Engineer: The target is an archaeal HNH domain-containing protein, with this sequence: MTLKQSTTQIVNSMIDEYGFLFCQYCNRSDGPLSPPHHIIFKSERPGHPELHNVRNLILLCFECHDKFHGKIKGFTKHGMRKELIVERNLNKLFGD

The starting binder is a nanobody, numbered sequentially along its chain: EVQLVESGGGLVQAGGSLRLSCVASGIDIGLSNMAWYRQPPGNERDWVATIISSFEVEADSVKGRFTVSRDNAKNTLYLQMNSLEPEDTATYYCWDFNRKIWGQGTLVTVSS

Backbone model:
Amino acid sequence: MTLKQSTTQIVNSMIDEYGFLFCQYCNRSDGPLSPPHHIIFKSERPGHPELHNVRNLILLCFECHDKFHGKIKGFTKHGMRKELIVERNLNKLFGD
Amino acid sequence: EVQLVESGGGLVQAGGSLRLSCVASGIDIGLSNMAWYRQPPGNERDWVATIISSFEVEADSVKGRFTVSRDNAKNTLYLQMNSLEPEDTATYYCWDFNRKIWGQGTLVTVSS
Repeated sequence: MTLKQSTTQIVNSMIDEYGFLFCQYCNRSDGPLSPPHHIIFKSERPGHPELHNVRNLILLCFECHDKFHGKIKGFTKHGMRKELIVERNLNKLFGD
Repeated sequence: EVQLVESGGGLVQAGGSLRLSCVASGIDIGLSNMAWYRQPPGNERDWVATIISSFEVEADSVKGRFTVSRDNAKNTLYLQMNSLEPEDTATYYCWDFNRKIWGQGTLVTVSS
């Protein structure tokens, strides 16, 4: 699947289930969302067939996007990313 | 007060093109998650396309034919519709996901 196809599935699922869009980390629905973000990076698994799997993509508000990248004081990207990898069972998805 | 006003609908032959506009007031559409929906005669409203920041997605039924975009300086959302088919006949609505507000709609009729 392409990034756009997987993002379309994420958006369609939110609309079908909830009727609105929201940050998939903090659940806010009152602010803009950033483009979809890879949890396991392209650089870590170049060309991997699961790279664009919906489980490896997350829609974040800009605040959570900054947290993911370690741009928020007292919060590191390793903590948030490690949490998401475990929560979404991404090591199994990638065959690690 | 927030308002979304659609325009650009009309009668068009199959295979033709139209561009719909949605002019917003009371909000900055560049800071909103925006969408187009459509309601075919006698049917429910269906999702057509969404723009999130600079990322656009379209429903499978219109993929490759319709493109959503926006011009933040004009506070306007667009839907470019190409290769129109009679099943595209519907009232098209602009939607703001953040404020949960609909526009009034603009009718598109595609004749065979």

Analyst: All structures and binding changes here are computed predictions, not measurements.

Engineer: The first trial changes the binder's Phe55 to Trp in CDR2 and Lys100 to Ile in CDR3. What happens?

Analyst: Predicted affinity is far lower, so the starting design remains the incumbent. Phe55 lies against the target's Lys4, Thr7 and Pro36, while Lys100 only grazes its Phe20 and Ser29. The variant cannot be placed reliably, so neither the larger ring nor the lost charge can be singled out.

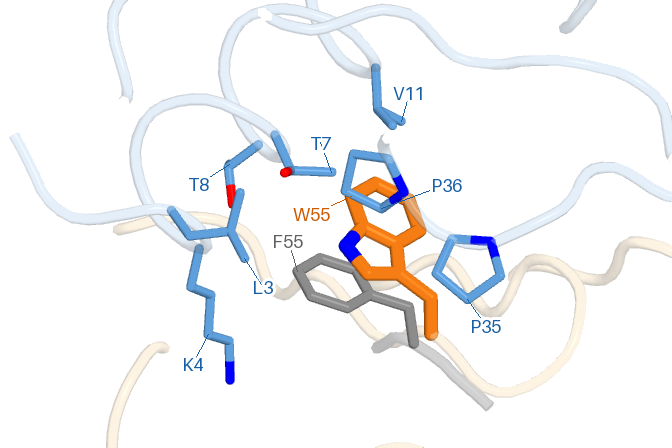
Phe55 to Trp overlaid on the earlier pose near the target's Lys4, Thr7 and Pro36, with the old side chain gray, the new one orange and target residues blue. Dashes in these pictures mark polar contacts in a single prediction; the text counts only contacts that most of the models share.

Engineer: What about Asn33 to Asp, in CDR1?

Analyst: The modelled interface improves, and this becomes the incumbent. Asn33 hydrogen-bonds to the backbone of the target's Gly31 and Leu33. Asp keeps the Leu33 bond, gives up the other and adds contact with the target's Pro32. The binder's Lys100 also takes over from its Asn98 in bonding to the target's Ser29. A carboxylate is a good acceptor for backbone NH groups, which may suit this loop.

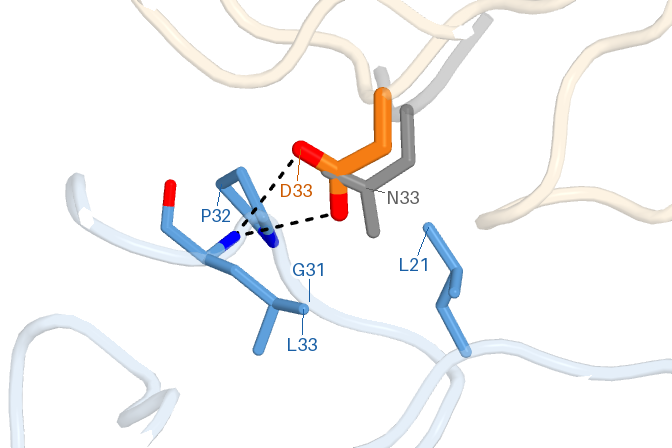
Asn33 to Asp beside the target's Gly31, Pro32 and Leu33.

Engineer: Next come Ile52 to Phe in CDR2 and Phe97 to Leu in CDR3.

Analyst: The pair is computed to be strongly unfavorable, and no dependable pose emerges. In the incumbent, Ile52 touches the target's Leu21 and Leu33, and Phe97 covers its Ile15, Phe20 and Leu21. Both replacements are hydrophobic too, so shape probably matters on this patch, though either could be responsible.

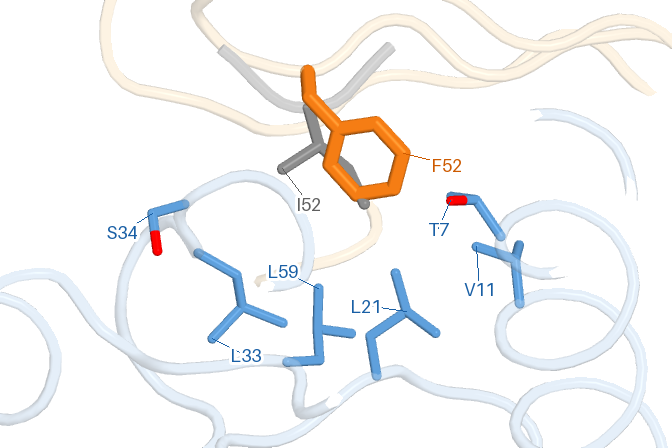
Ile52 to Phe near the target's Leu21, Leu33 and Leu59.

Engineer: And Ser54 to Met with Phe55 to Leu, both in CDR2?

Analyst: Predicted affinity is lower. Binder position 54 has no consistent contact with either side chain. Phe55 spans the target's Leu3, Lys4, Thr7 and Pro36 in the incumbent, whereas Leu reaches only Thr7. The binder's Asn98 gains contact with the target's Gly31, but losing the broad ring plausibly outweighs that.

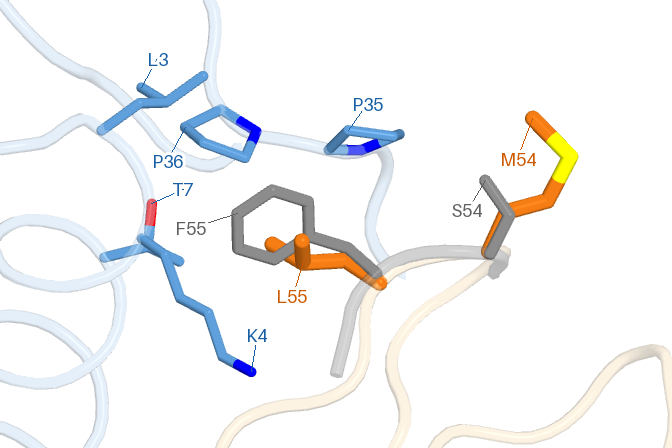
Phe55 to Leu and Ser54 to Met, with the target's Leu3, Lys4, Thr7 and Pro36.

Engineer: Suppose we change Asp33 to Leu and, in CDR2, Val57 to Asn.

Analyst: The modelled interface deteriorates sharply, leaving the binder's position uncertain. A leucine side chain cannot hydrogen-bond to the target's backbone, and Asn puts a polar amide where Val57 rests against the target helix at Thr7, Thr8 and Val11. Either mismatch could explain the result.

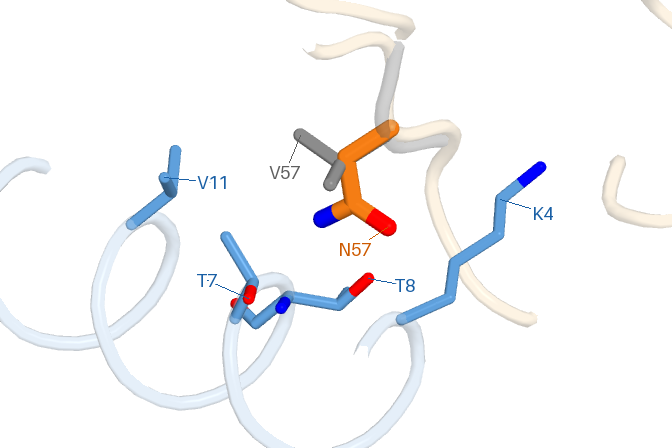
Val57 to Asn overlaid on the earlier pose, by the target's Thr7, Thr8 and Val11.

Engineer: How does Ile52 to Trp fare alongside Val57 to Gln?

Analyst: Predicted affinity is much lower, with no trustworthy pose to inspect. Two compact, branched side chains, lying against the target's Leu21 and Leu33 and against its helix, give way to a bulky ring and a longer amide. Crowding and buried polarity are both possible causes.

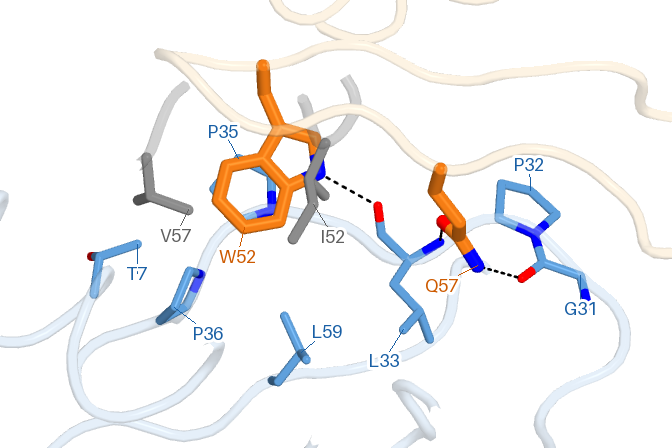
Ile52 to Trp and Val57 to Gln, with the target's Thr7, Leu33, Pro35 and Leu59.

Engineer: What does Ser53 to Ile do by itself in CDR2?

Analyst: It is computed to be unfavorable. Ser53 touches the target's Pro35, while Ile loses that contact and meets its Phe62 instead. The new hydrophobic contact apparently does not make up for fitting a larger, branched side chain here.

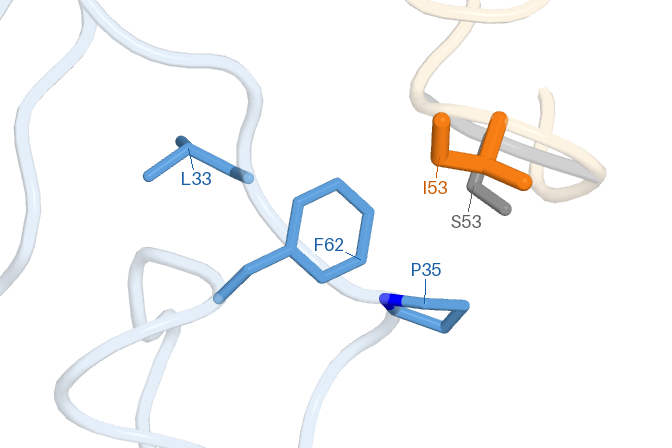
Ser53 to Ile near the target's Leu33, Pro35 and Phe62.

Engineer: Now take Glu58 to Asp in CDR2, together with Lys100 to Arg.

Analyst: Predicted affinity is higher, and the incumbent takes on both substitutions. Asp58 preserves the salt bridge to the target's Lys4, and the binder's Glu56 now forms one with it too. Arg100, like the lysine, leans on the target's Phe20 and hydrogen-bonds to its Ser29. The shorter acid may let both carboxylates reach Lys4, or the flat guanidinium may fit Phe20 better, but this trial cannot separate them.

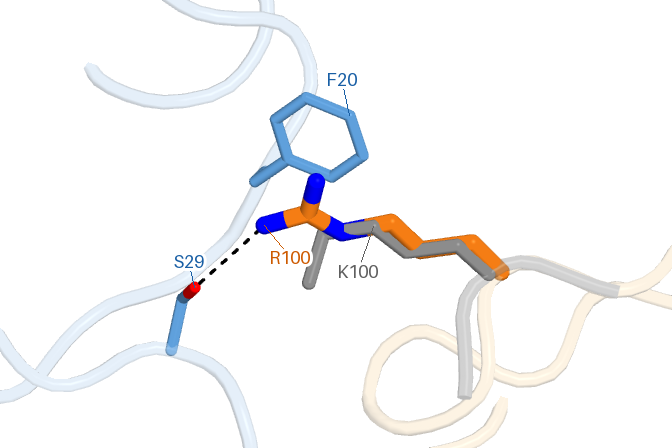
Lys100 to Arg beside the target's Phe20 and Ser29.

Engineer: What follows from Leu31 to Phe in CDR1 and Ser53 to Gly?

Analyst: The modelled interface improves, making this the new incumbent. Binder residue 31 only brushes the target's Pro32 before and after, and Gly53 gives up the serine's contact with the target's Pro35. The gains are in its neighbors, as Ile52 reaches the target's Leu59 and Phe55 picks up Pro35. Glycine may let CDR2 settle closer, which would fit the result with Ile53, although Phe31 could contribute.

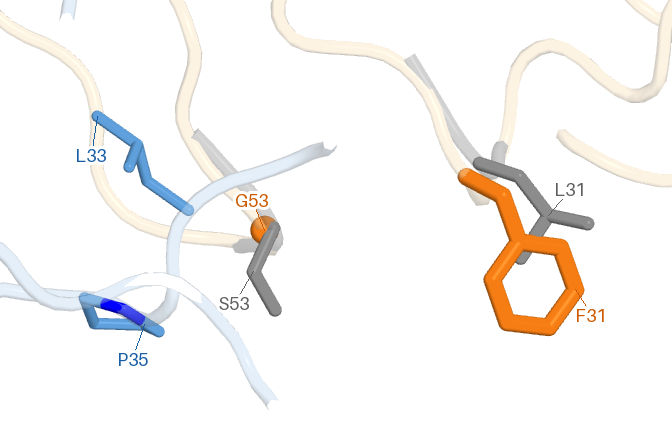
Ser53 to Gly and Leu31 to Phe, with the target's Leu33 and Pro35.

Engineer: And Phe97 to Ala alone?

Analyst: Predicted affinity is far lower. Ala still touches the target's Leu21 and makes a backbone-to-backbone hydrogen bond with it, but abandons its Ile15 and Phe20. The binder's framework residue Trp47 also loses the target's Val11 and Ile15, and Arg100 loses its bond to the target's Ser29. The ring seems both to cover this patch and to hold other contacts in place.

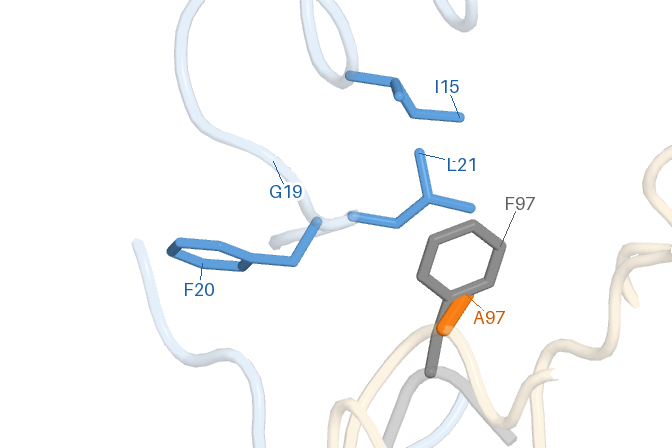
Phe97 to Ala facing the target's Ile15, Phe20 and Leu21.

Engineer: The next trial pairs Phe55 to Tyr with Phe97 to Met.

Analyst: That combination is computed to be very unfavorable. Tyr55 keeps the target's Leu3, Thr7 and Pro36 and hydrogen-bonds to its Lys4 backbone, but loses Pro35. The binder's Asp58 no longer bridges to Lys4. Met97 retains the target's Ile15 and Leu21 but misses Phe20, as Ala did. Both sites lose something, so the cost may be shared.

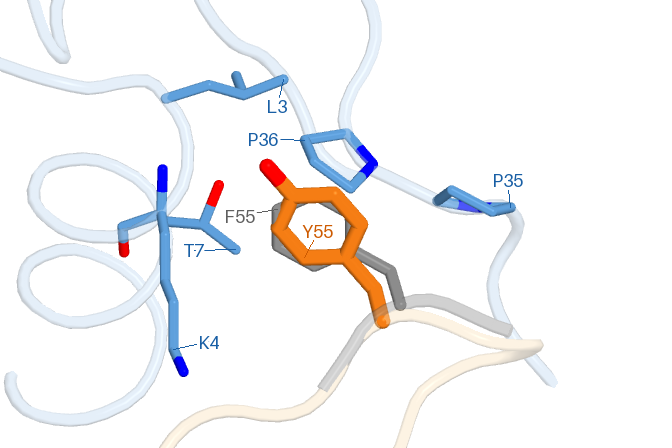
Phe55 to Tyr among the target's Leu3, Lys4, Thr7, Pro35 and Pro36.

Engineer: What is the effect of Asn98 to His, in CDR3?

Analyst: The modelled interface deteriorates. Asn98 touches the target's Gly31 and hydrogen-bonds to its backbone. His keeps this, adds a bond to the target's Ser29 backbone and reaches its Pro32. However, the binder's Asp33 trades its close fit against the target's Pro32 and Leu33 for Leu21, and Arg100 loses its Ser29 bond. The ring appears to gain contacts at its neighbors' expense.

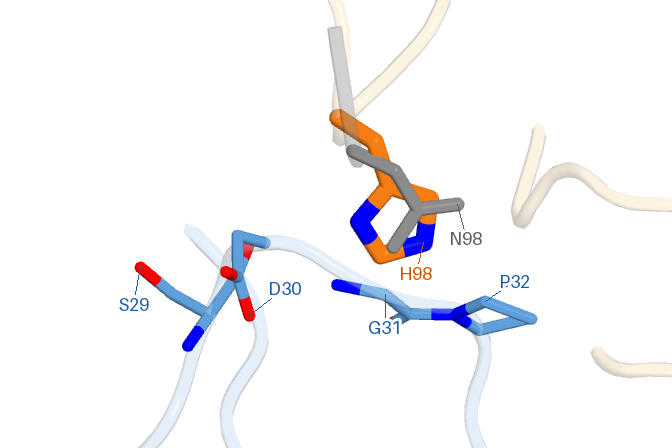
Asn98 to His along the target's Ser29, Asp30, Gly31 and Pro32.

Engineer: How about Phe31 to Ile with Ile52 to Leu?

Analyst: Predicted affinity is lower. Binder residue 31 still only skims the target's Pro32. Ile52 contacts the target's Leu21, Leu33, Ser34 and Leu59, of which Leu keeps just Leu59. Since the two are isomers, that points to branching rather than size, though the substitution at 31 is not cleared.

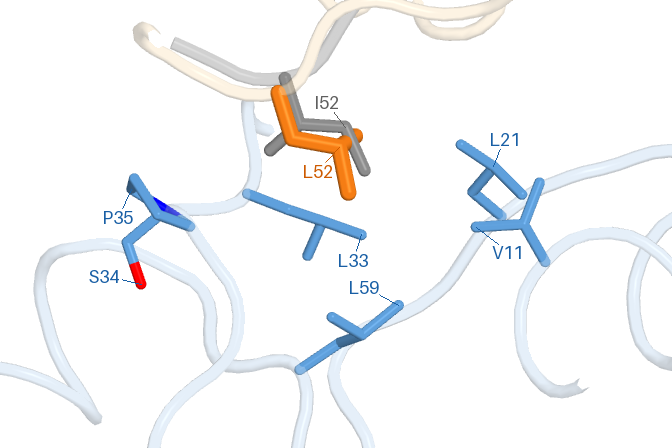
Ile52 to Leu near the target's Leu21, Leu33, Ser34 and Leu59.

Engineer: And if we change Asp33 to Trp?

Analyst: The modelled interface deteriorates severely, and the complex has no convincing arrangement. Asp33 fits against the target's Pro32 and Leu33 and bonds to the backbone there. A large indole probably lacks room and cannot act as the same kind of acceptor.

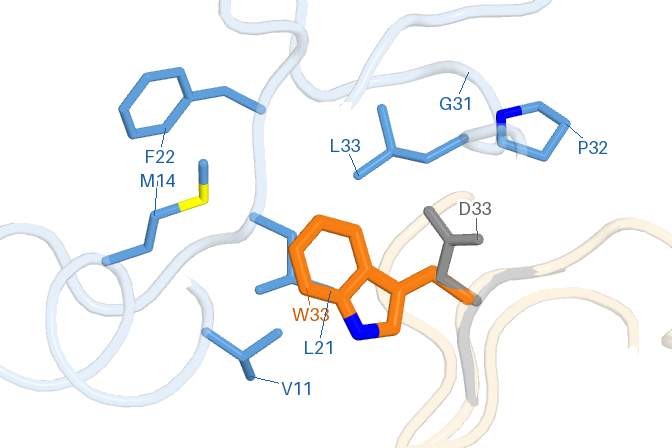
Asp33 to Trp overlaid on the earlier pose, near the target's Leu21, Pro32 and Leu33.

Engineer: What comes of Asp58 to Glu plus Arg100 to Thr?

Analyst: Predicted affinity is much lower, and the pose becomes unreliable. Glu58 bridged to the target's Lys4 in earlier designs, so suspicion falls more on Thr100, which is uncharged and may be too short to reach the target's Phe20 and Ser29. The trial with Ile100 also lost its pose, but neither substitution appears alone.

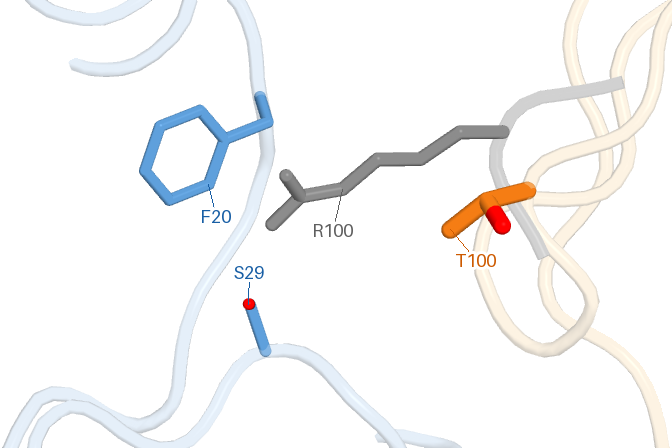
Arg100 to Thr beside the target's Phe20 and Ser29.

Engineer: What about Asp33 to Asn, restoring the starting residue?

Analyst: It is computed to be strongly unfavorable. Asn still touches the target's Pro32 and bonds to its Leu33 backbone, but swaps its snug contact with Leu33 for Leu21. The binder's Trp47 also loses the target's Asn12. These modest shifts do not explain so large a drop, but both directions of this exchange favor Asp.

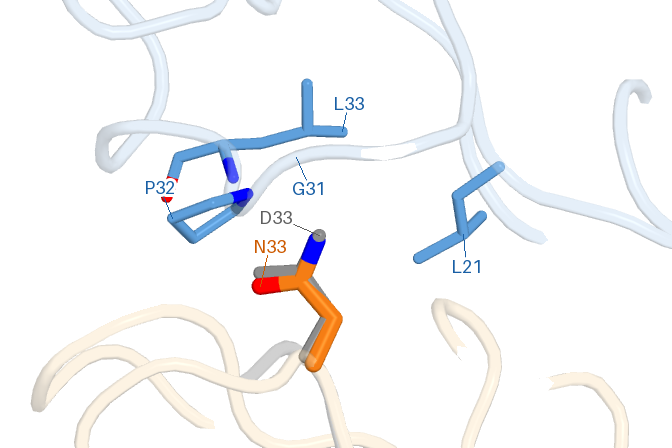
Asp33 to Asn with the target's Leu21, Gly31, Pro32 and Leu33.

Engineer: Which design is best overall?

Analyst: The incumbent that carries Leu31 to Phe, Asn33 to Asp, Ser53 to Gly, Glu58 to Asp and Lys100 to Arg. Its predicted affinity is far higher than the starting design's, and its interface is modelled with confidence. Its sequence is: EVQLVESGGGLVQAGGSLRLSCVASGIDIGFSDMAWYRQPPGNERDWVATIIGSFEVDADSVKGRFTVSRDNAKNTLYLQMNSLEPEDTATYYCWDFNRRIWGQGTLVTVSS

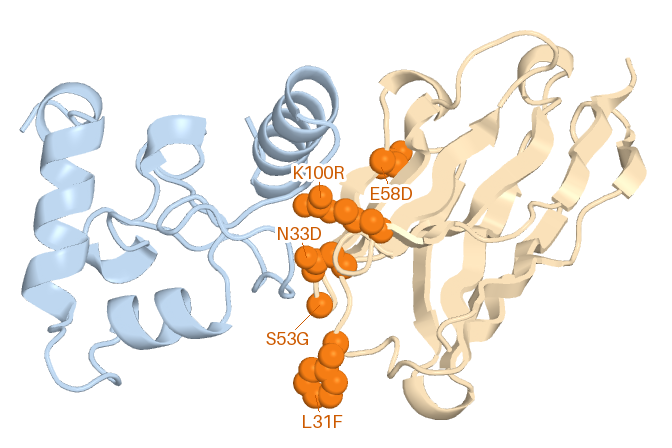
The final complex, with the target pale blue, the binder pale orange and the side chains that differ from the start as orange spheres.

Engineer: So what does this target want from a binder?

Analyst: The predictions favor closely fitted hydrophobic side chains with polar anchors around them. The binder's Phe97 covers the target's Ile15, Phe20 and Leu21, and Ile52 fits among its Leu21, Leu33 and Leu59. Trp47 and Val57 lie along the target's helix, while Phe55 links that helix to its Pro35 and Pro36.

For the anchors, they favor Asp at binder position 33 and the compact Asn at 98, both against the target's loop backbone. Acids at 56 and 58 pair with the target's Lys4, and a long, basic residue at 100 reaches its Phe20 and Ser29. Position 53 seems best kept small, while any benefit of Phe31 is unresolved.

The predictions argue against removing the ring at binder position 97, replacing Asp33 or adding bulk at 53 or 98. Reshaping 52 or 55, putting amides at 57 and shortening 100 also look costly, though that evidence comes only from paired substitutions. A new contact is a poor bargain when it displaces established ones.